The target was a DUF2188 domain-containing protein from Neoroseomonas.

Target sequence: MPDGSASPPLYWTRDAHGWIAPCGEEGQGEARVLGYSNGWAWIVDMLPGTDEAVITAGRAHASLDEAKRLAEQQVAAWPVPIDGARQL

Starting minibinder sequence: STYTVRVKYLKKSFYFLPIDDDLIILIKTKNGKYYLISLDEDGKAEEKEISEKEFKEYLALNQ

Here is the predicted structure of the unmutated complex.
């Protein structure tokens, strides 16, 4: 087993604000990393294009690689986060 | 820490905006409600319902 980095890597490409990668079954979901002067934000949207979305996000301070790894961990945890998600 | 939200809407209308040191998520739901979620640099989230006017004002700041 990978040593606590069990999440498979995503295919990240550059865009205007940072990085984006398809994720989830058949690439239906979307992961993003946005850059700030003081760090990074990562966002995972596992259900884009439906009439419902589940969005998970967080911050990373150490590196772009950390932000990418956190997003990948979130993708690998799907669908477990749904159980704790707030509903709007 | 992580923040997760589940949203139903009439059509998908999400915007992710890096404003100042915050991640801003703007949401229009299927019932025509508008929300602003801000995630600060420590990962703490605040959620509030906003007016359509405020929603459009935040979108304009992204430009």
């Amino acid at each position: 087993m990978p040593d606590g980095s069990a999440s498979p890597p995503l295919y990240w490409t550059r865009d205007a604000h940072g990085w984006i990668a398809p994720c989830g079954e058949e690439g239906q979901g979307e992961a993003r990393v946005l850059g700030y002067s003081n760090g990074w934000a990562w966002i995972v949207d596992m259900l884009p294009g439906t009439d419902e979305a589940v969005i998970t996000a967080g911050r990373a301070h150490a590196s772009l690689d950390e932000a990418k790894r956190l997003a990948e961990q979130q993708v690998a945890a799907w669908p477990v986060p749904i159980d704790g998600a707030r509903q709007l | 820490s992580t923040y997760t939200v589940r949203v139903k809407y009439l059509k998908k209308s999400f915007y992710f905006l890096p404003i100042d040191d915050d991640l801003i998520i703007l949401i229009k739901t299927k019932n025509g409600k508008y929300y602003l979620i801000s995630l600060d640099e420590d990962g703490k989230a605040e959620e509030k319902e906003i007016s359509e006017k405020e929603f459009k004002e935040y979108l304009a700041l992204n430009q």

All structures and effects on binding described here were computational predictions, not measurements.

## Variant 1: Val5 and Leu39

The starting design, serving as the baseline, received tyrosine in place of Val5 and glutamate in place of Leu39. Val5 had paired its backbone with target Ile55 and touched target Leu88, while Leu39 lay against target Ala57, Gly58 and Arg59. The variant was expected to be a far weaker binder. It could not be placed reliably on the target; either added bulk or a charge at a nonpolar contact may have been responsible.

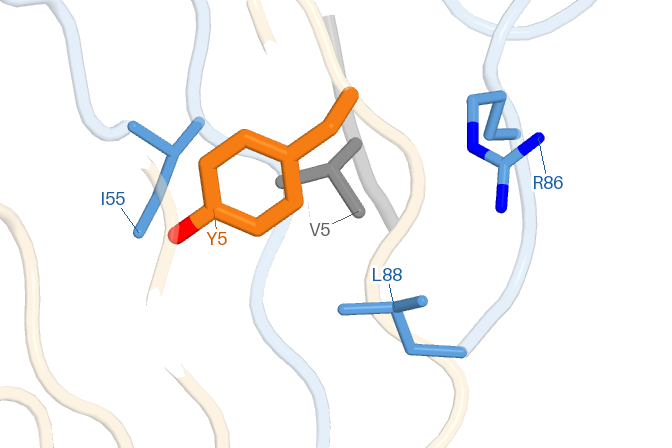
Tyrosine (orange) in place of binder Val5 (gray), overlaid on the baseline pose beside target Ile55, Arg86 and Leu88 (blue). The close-ups each come from a single predicted structure, whose polar contacts are dashed; the text counts only contacts that most of the models share.

## Variant 2: Thr4 and Asp20

The binder took aspartate in place of Thr4 and isoleucine in place of Asp20. On the target, Thr4 had hydrogen-bonded to Thr56 and touched Ala85, whereas Asp20 only grazed Tyr36. A much weaker binder was predicted. No dependable pose emerged, and although Thr4 had more contacts to lose, the two effects could not be separated.

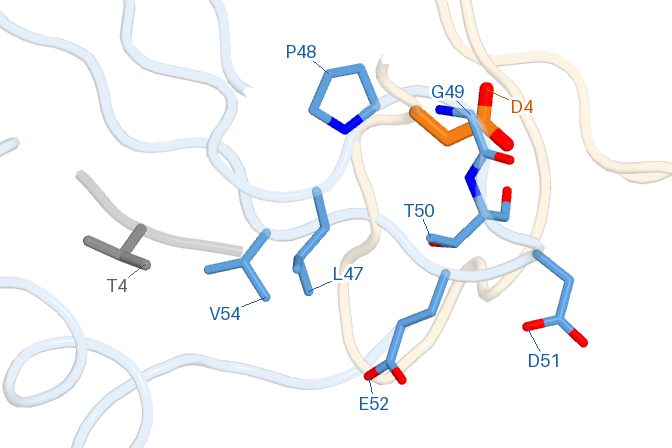
Aspartate in place of binder Thr4, overlaid on the baseline pose, with target Leu47 to Glu52 and Val54.

## Variant 3: Tyr35

Glutamate in place of binder Tyr35 removed a ring that rested on the target's terminal Leu88. This design was expected to be a weaker binder. The glutamate still reached Leu88, and binder Arg6 gained contact with target Gln87, but a carboxylate probably made a poorer neighbour for leucine than an aromatic ring.

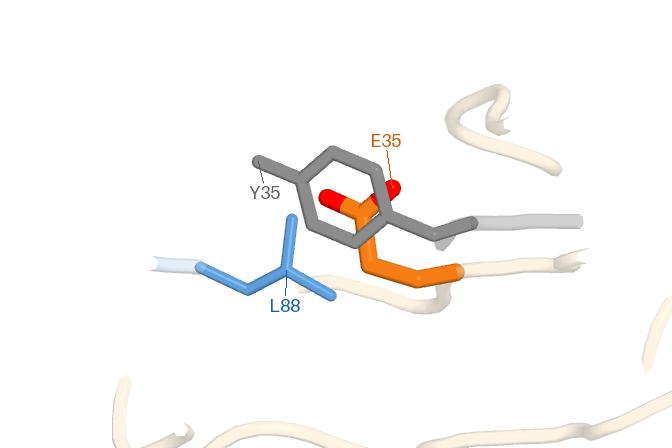
Glutamate in place of binder Tyr35, beside target Leu88.

## Variant 4: Val5

Glutamate was put in place of binder Val5, the backbone partner of target Ile55 and a neighbour of target Leu88. The prediction was for a far weaker binder. Glu5 held no lasting target contact, and binder Arg6 lost its backbone bond to Leu88, although binder Lys8 gained a salt bridge to target Glu52. A charge at this nonpolar site likely disturbed the strand pairing.

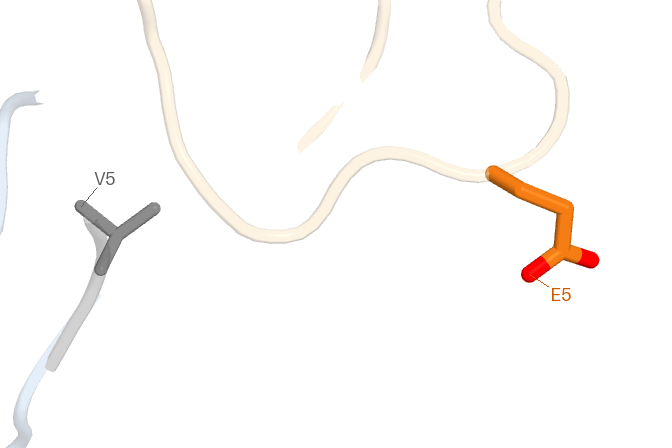
Glutamate in place of binder Val5, with the baseline binder overlaid on the new pose.

## Variant 5: Tyr3

Aspartate in place of binder Tyr3 altered a residue that hydrogen-bonded, backbone to backbone, with target Ala57. The result was expected to be a much weaker binder, and its position on the target was uncertain. Aspartate is a poor strand former and may have destabilized the segment presenting that bond.

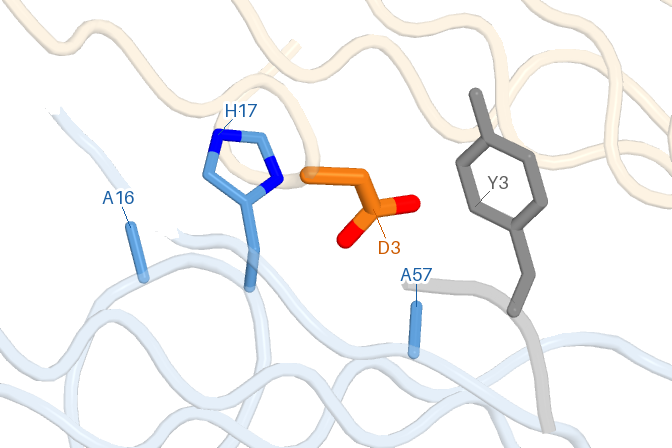
Aspartate in place of binder Tyr3, overlaid on the baseline pose with target Ala16, His17 and Ala57.

## Variant 6: Gly43

This variant carried glutamate in place of binder Gly43, which had only brushed target Arg59. It was predicted to be a far weaker binder. Glu43 found no steady partner, and despite new contacts elsewhere, hydrogen bonds from binder Thr4 to target Thr56 and from binder Tyr9 to target Asp51 disappeared. Such indirect losses suggested that glycine supported the binder's own shape.

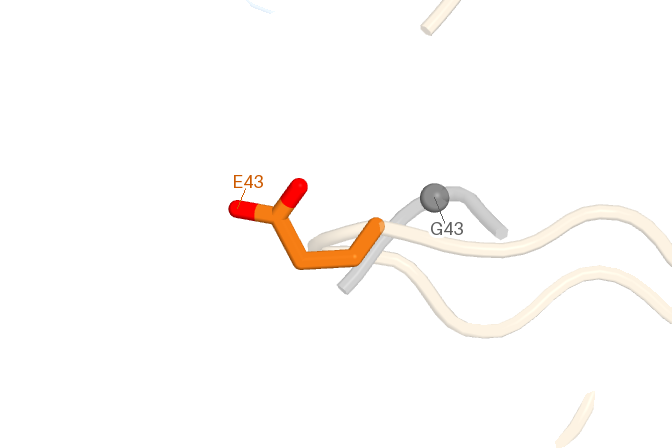
Glutamate in place of binder Gly43, with the baseline binder superimposed on the new pose.

## Variant 7: Glu47

Tyrosine was introduced in place of binder Glu47, which formed a salt bridge with target Arg86. A much weaker binder was expected. The complex had no reliable arrangement, plausibly because a neutral ring could not replace the charge pairing.

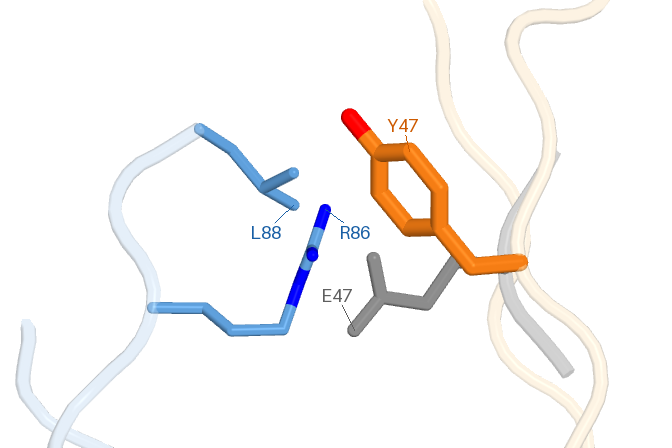
Tyrosine in place of binder Glu47, overlaid on the baseline pose near target Arg86 and Leu88.

## Variant 8: Leu23 and Tyr35

The binder received glutamine in place of Leu23 and phenylalanine in place of Tyr35. Leu23 had covered target Ala41 and Ile43 and bonded through its backbone to target Tyr36; Tyr35 had touched target Leu88. Together the edits were expected to give a far weaker binder. No trustworthy pose was found. A polar amide on a hydrophobic patch was a plausible cause, though neither edit was isolated.

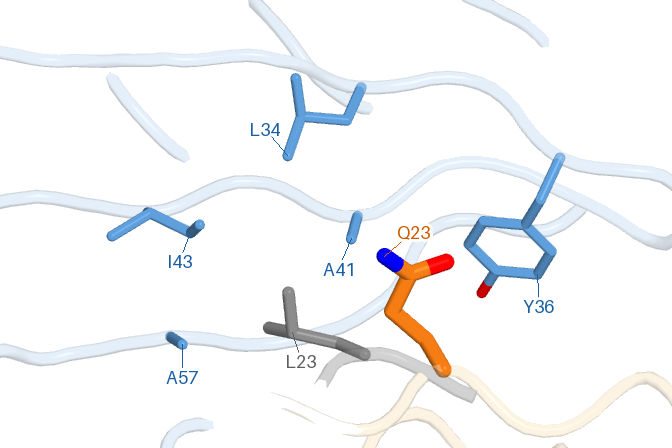
Glutamine in place of binder Leu23, with target Leu34, Tyr36, Ala41, Ile43 and Ala57.

## Variant 9: Lys8 and Leu39

Leucine in place of binder Lys8 was combined with methionine in place of binder Leu39. The original residues had contacted target Glu52 and the target's Ala57 to Arg59 stretch, respectively. This variant was modelled as a much weaker binder, with no well-defined placement. Losing a positive charge near Glu52, or the branched shape of Leu39, could each have contributed.

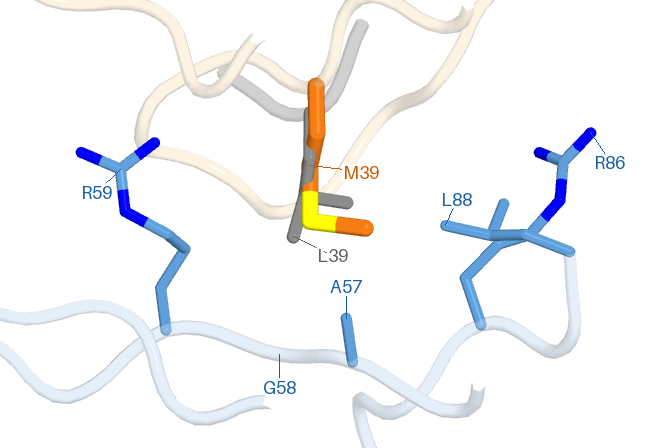
Methionine in place of binder Leu39, with target Ala57 to Arg59, Arg86 and Leu88.

## Variant 10: Tyr3

Arginine was tried in place of binder Tyr3, the backbone partner of target Ala57. The expectation was a far weaker binder, and the pose was unresolved. Since both charges had fared badly here, the aromatic ring may have stabilized the binder's strand in a way the target contacts did not reveal.

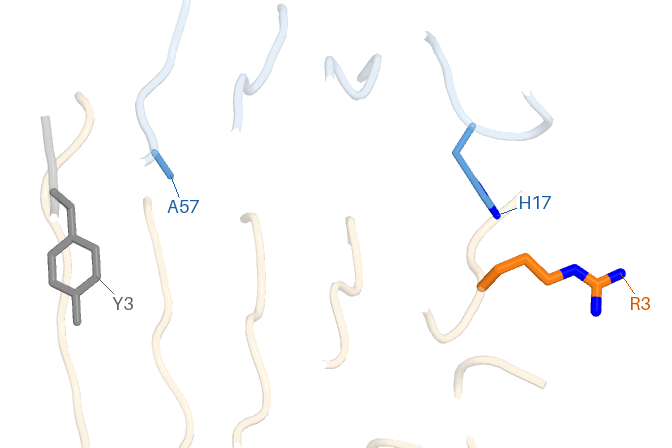
Arginine in place of binder Tyr3, overlaid on the baseline pose with target His17 and Ala57.

## Variant 11: Pro18

Leucine in place of Pro18 changed a binder loop residue that leaned on target Tyr36. The design was expected to be a weaker binder. Leucine kept that contact and also reached target Leu34, so the contacts did not explain the decline; proline's rigidity may have mattered.

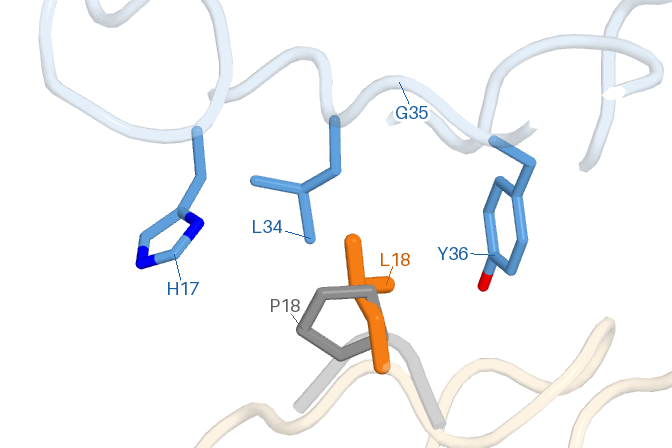
Leucine in place of binder Pro18, with target His17, Leu34, Gly35 and Tyr36.

## Variant 12: Arg6 and Phe14

The binder took isoleucine in place of Arg6 and arginine in place of Phe14. On the target, Arg6 had formed a salt bridge with Glu52, touched Val54 and made backbone bonds with Arg86 and Leu88, while Phe14 covered Ala53 and Ile55. A far weaker binder was predicted.

Ile6 scarcely reached Val54. Arg14 paired with target Glu30 and Asp45 but sat near the like charge of target Arg32, and binder Val7 lost its backbone bond to target Ala53. New salt bridges apparently could not make up for lost strand pairing and nonpolar packing.

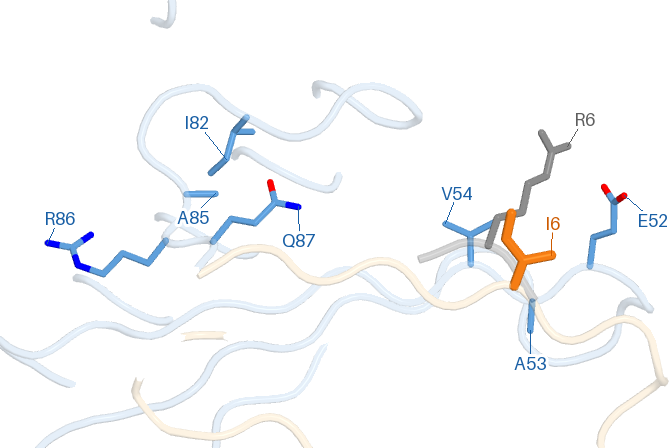
Isoleucine in place of binder Arg6, with target Glu52 to Val54, Ile82 and Ala85 to Gln87.

## Variant 13: Ile27 and Glu47

Phenylalanine in place of binder Ile27, which lightly touched target Leu88, accompanied tyrosine in place of binder Glu47, the charge partner of target Arg86. The variant was expected to be a weaker binder. Neither ring engaged the target consistently, and binder Ile37 took over from Tyr35 against Leu88. The decline was smaller than with Tyr47 alone, suggesting that Phe27 indirectly offset part of its cost.

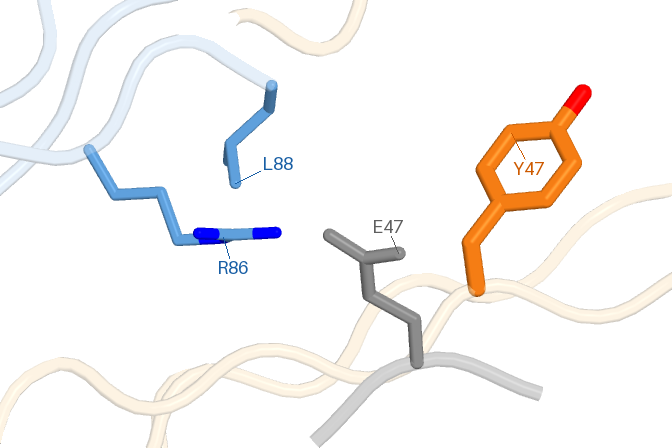
Tyrosine in place of binder Glu47, with target Arg86 and Leu88.

## Variant 14: Ile19 and Tyr35

The binder received glutamate in place of Ile19, a loop residue without a steady target partner, and phenylalanine in place of Tyr35, which lay on target Leu88. This design was expected to be a stronger binder and became the baseline, carrying both edits forward.

Phe35 stayed on Leu88, implying that the hydroxyl was dispensable, while Glu19 made no lasting contact. Binder Phe16 shifted from target Ile43 toward Gly35 and Tyr36, and binder Phe14 picked up Ile43. Binder Asp22 lost its backbone bond to target Tyr36. The rearranged aromatic packing may have helped, but neither edit could be credited alone.

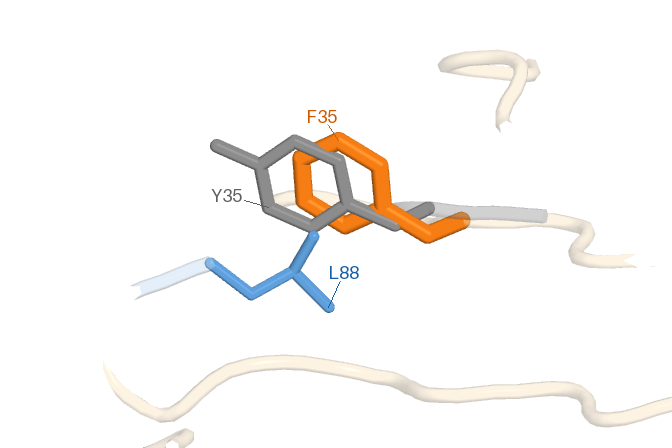
Phenylalanine in place of binder Tyr35, beside target Leu88.

## Variant 15: Leu23

Proline was put in place of binder Leu23, which sat against target Ala41 and Ile43. Relative to the new baseline, a much weaker binder was expected, and no convincing pose remained. Proline lacks both an amide hydrogen and leucine's reach, so it probably distorted the strand and uncovered the hydrophobic patch.

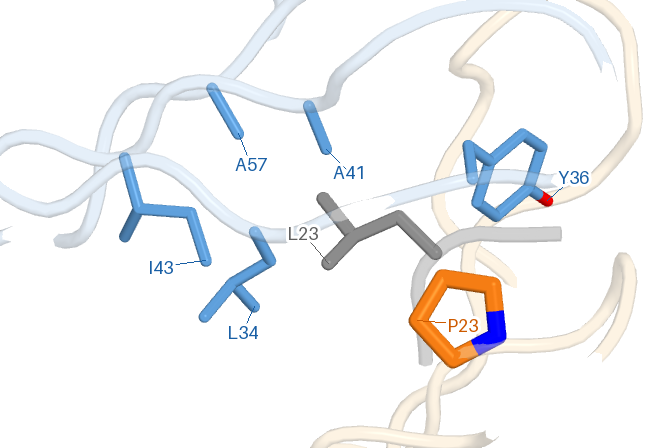
Proline in place of binder Leu23, with target Leu34, Tyr36, Ala41, Ile43 and Ala57.

## Variant 16: Phe16

Tyrosine in place of binder Phe16 added a hydroxyl to a ring touching target Leu34, Gly35, Tyr36, Trp40, Ala41 and Arg59. The variant was expected to be a comparable binder, and the baseline was kept. Tyr16 retained only Tyr36, but gains elsewhere, including the restored bond from binder Asp22 to that residue, may have compensated.

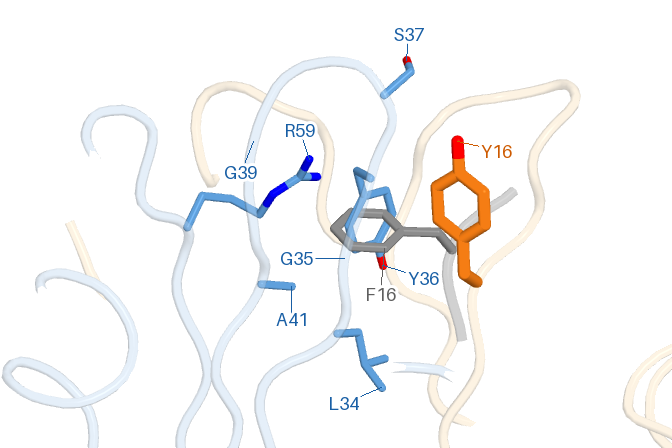
Tyrosine in place of binder Phe16, with target Leu34 to Ser37, Gly39, Ala41 and Arg59.

## Variant 17: Val5

Isoleucine was introduced in place of binder Val5, which paired with the backbone of target Ile55 and touched target Leu88. A stronger binder was predicted, and this design became the baseline. Ile5 preserved both interactions, and binder Lys12 gained contact with target Ala53. Unlike tyrosine or glutamate, isoleucine retained valine's nonpolar, β-branched character, and its extra carbon probably filled the site better.

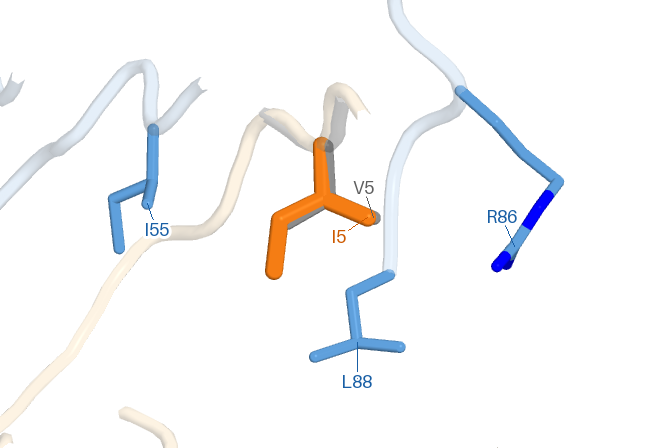
Isoleucine in place of binder Val5, with target Ile55, Arg86 and Leu88.

## Variant 18: Lys8 and Ile37

The binder took asparagine in place of Lys8, which lay along target Glu52, and leucine in place of Ile37, which grazed target Leu88. It was expected to be a far weaker binder. Asn8 touched target Thr50 and hydrogen-bonded to target Asp51, and Leu37 settled against Leu88. However, the pose moved, separating binder Arg6 from its salt bridge with Glu52 and breaking the hydrogen bond between binder Thr4 and target Thr56. These losses likely outweighed the local gains, though the responsible edit was unclear.

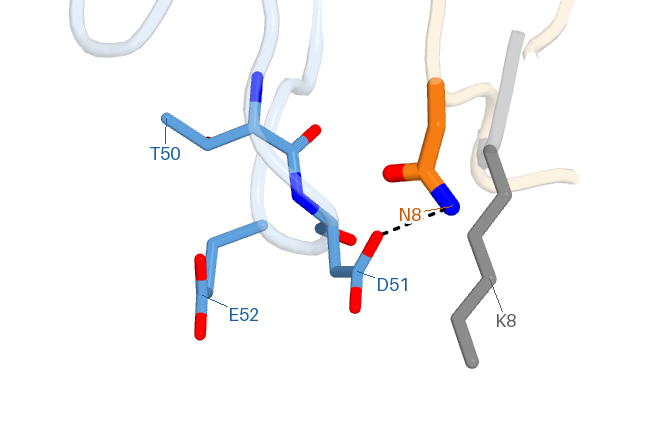
Asparagine in place of binder Lys8, with target Thr50, Asp51 and Glu52.

## What the predictions favored

Variant 17 was the best design overall and was expected to be a far stronger binder than the start. It carried isoleucine in place of Val5, glutamate in place of Ile19 and phenylalanine in place of Tyr35.

Final sequence: STYTIRVKYLKKSFYFLPEDDDLIILIKTKNGKYFLISLDEDGKAEEKEISEKEFKEYLALNQ

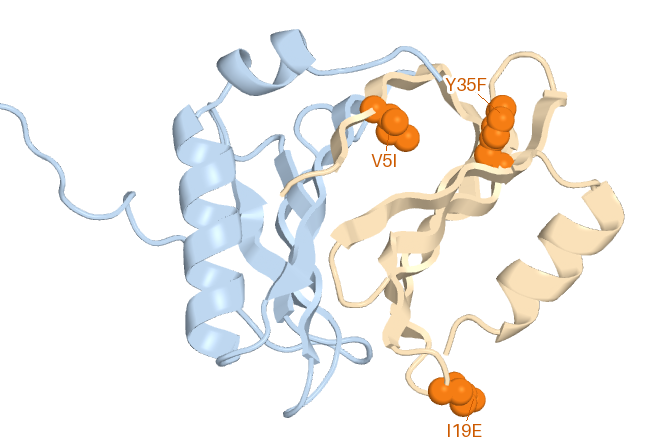
The final complex, with the target in pale blue, the binder in pale orange and side chains that differ from the start as orange spheres.

The predictions favored a binder strand, Tyr3 to Tyr9, paired with the target backbone from Ala57 back to Asp51. Along it they preferred an aromatic residue at position 3 and isoleucine at 5, with Thr4 bonding to target Thr56 and the basic Arg6 and Lys8 beside target Glu52. Nonpolar binder side chains supplied much of the remaining interface: Phe14 on target Ile43 and Ile55, Leu23 on target Ala41 and Ile43, Phe35 on target Leu88, and Leu39 on target Ala57 to Arg59. Near target Tyr36, binder Pro18 was preferred and position 16 accepted either phenylalanine or tyrosine. The binder's acidic Asp21 and Glu47 complemented target Arg59 and Arg86, respectively.

The predictions disfavored charges at binder positions 3, 5 and 35, proline at 23, glutamate at 43 and tyrosine at 47. Evidence for positions 4, 6, 8, 14 and 39 came only from paired edits and was less certain. Overall, they favored modest edits that preserved strand pairing and nonpolar packing over new contacts gained at their expense.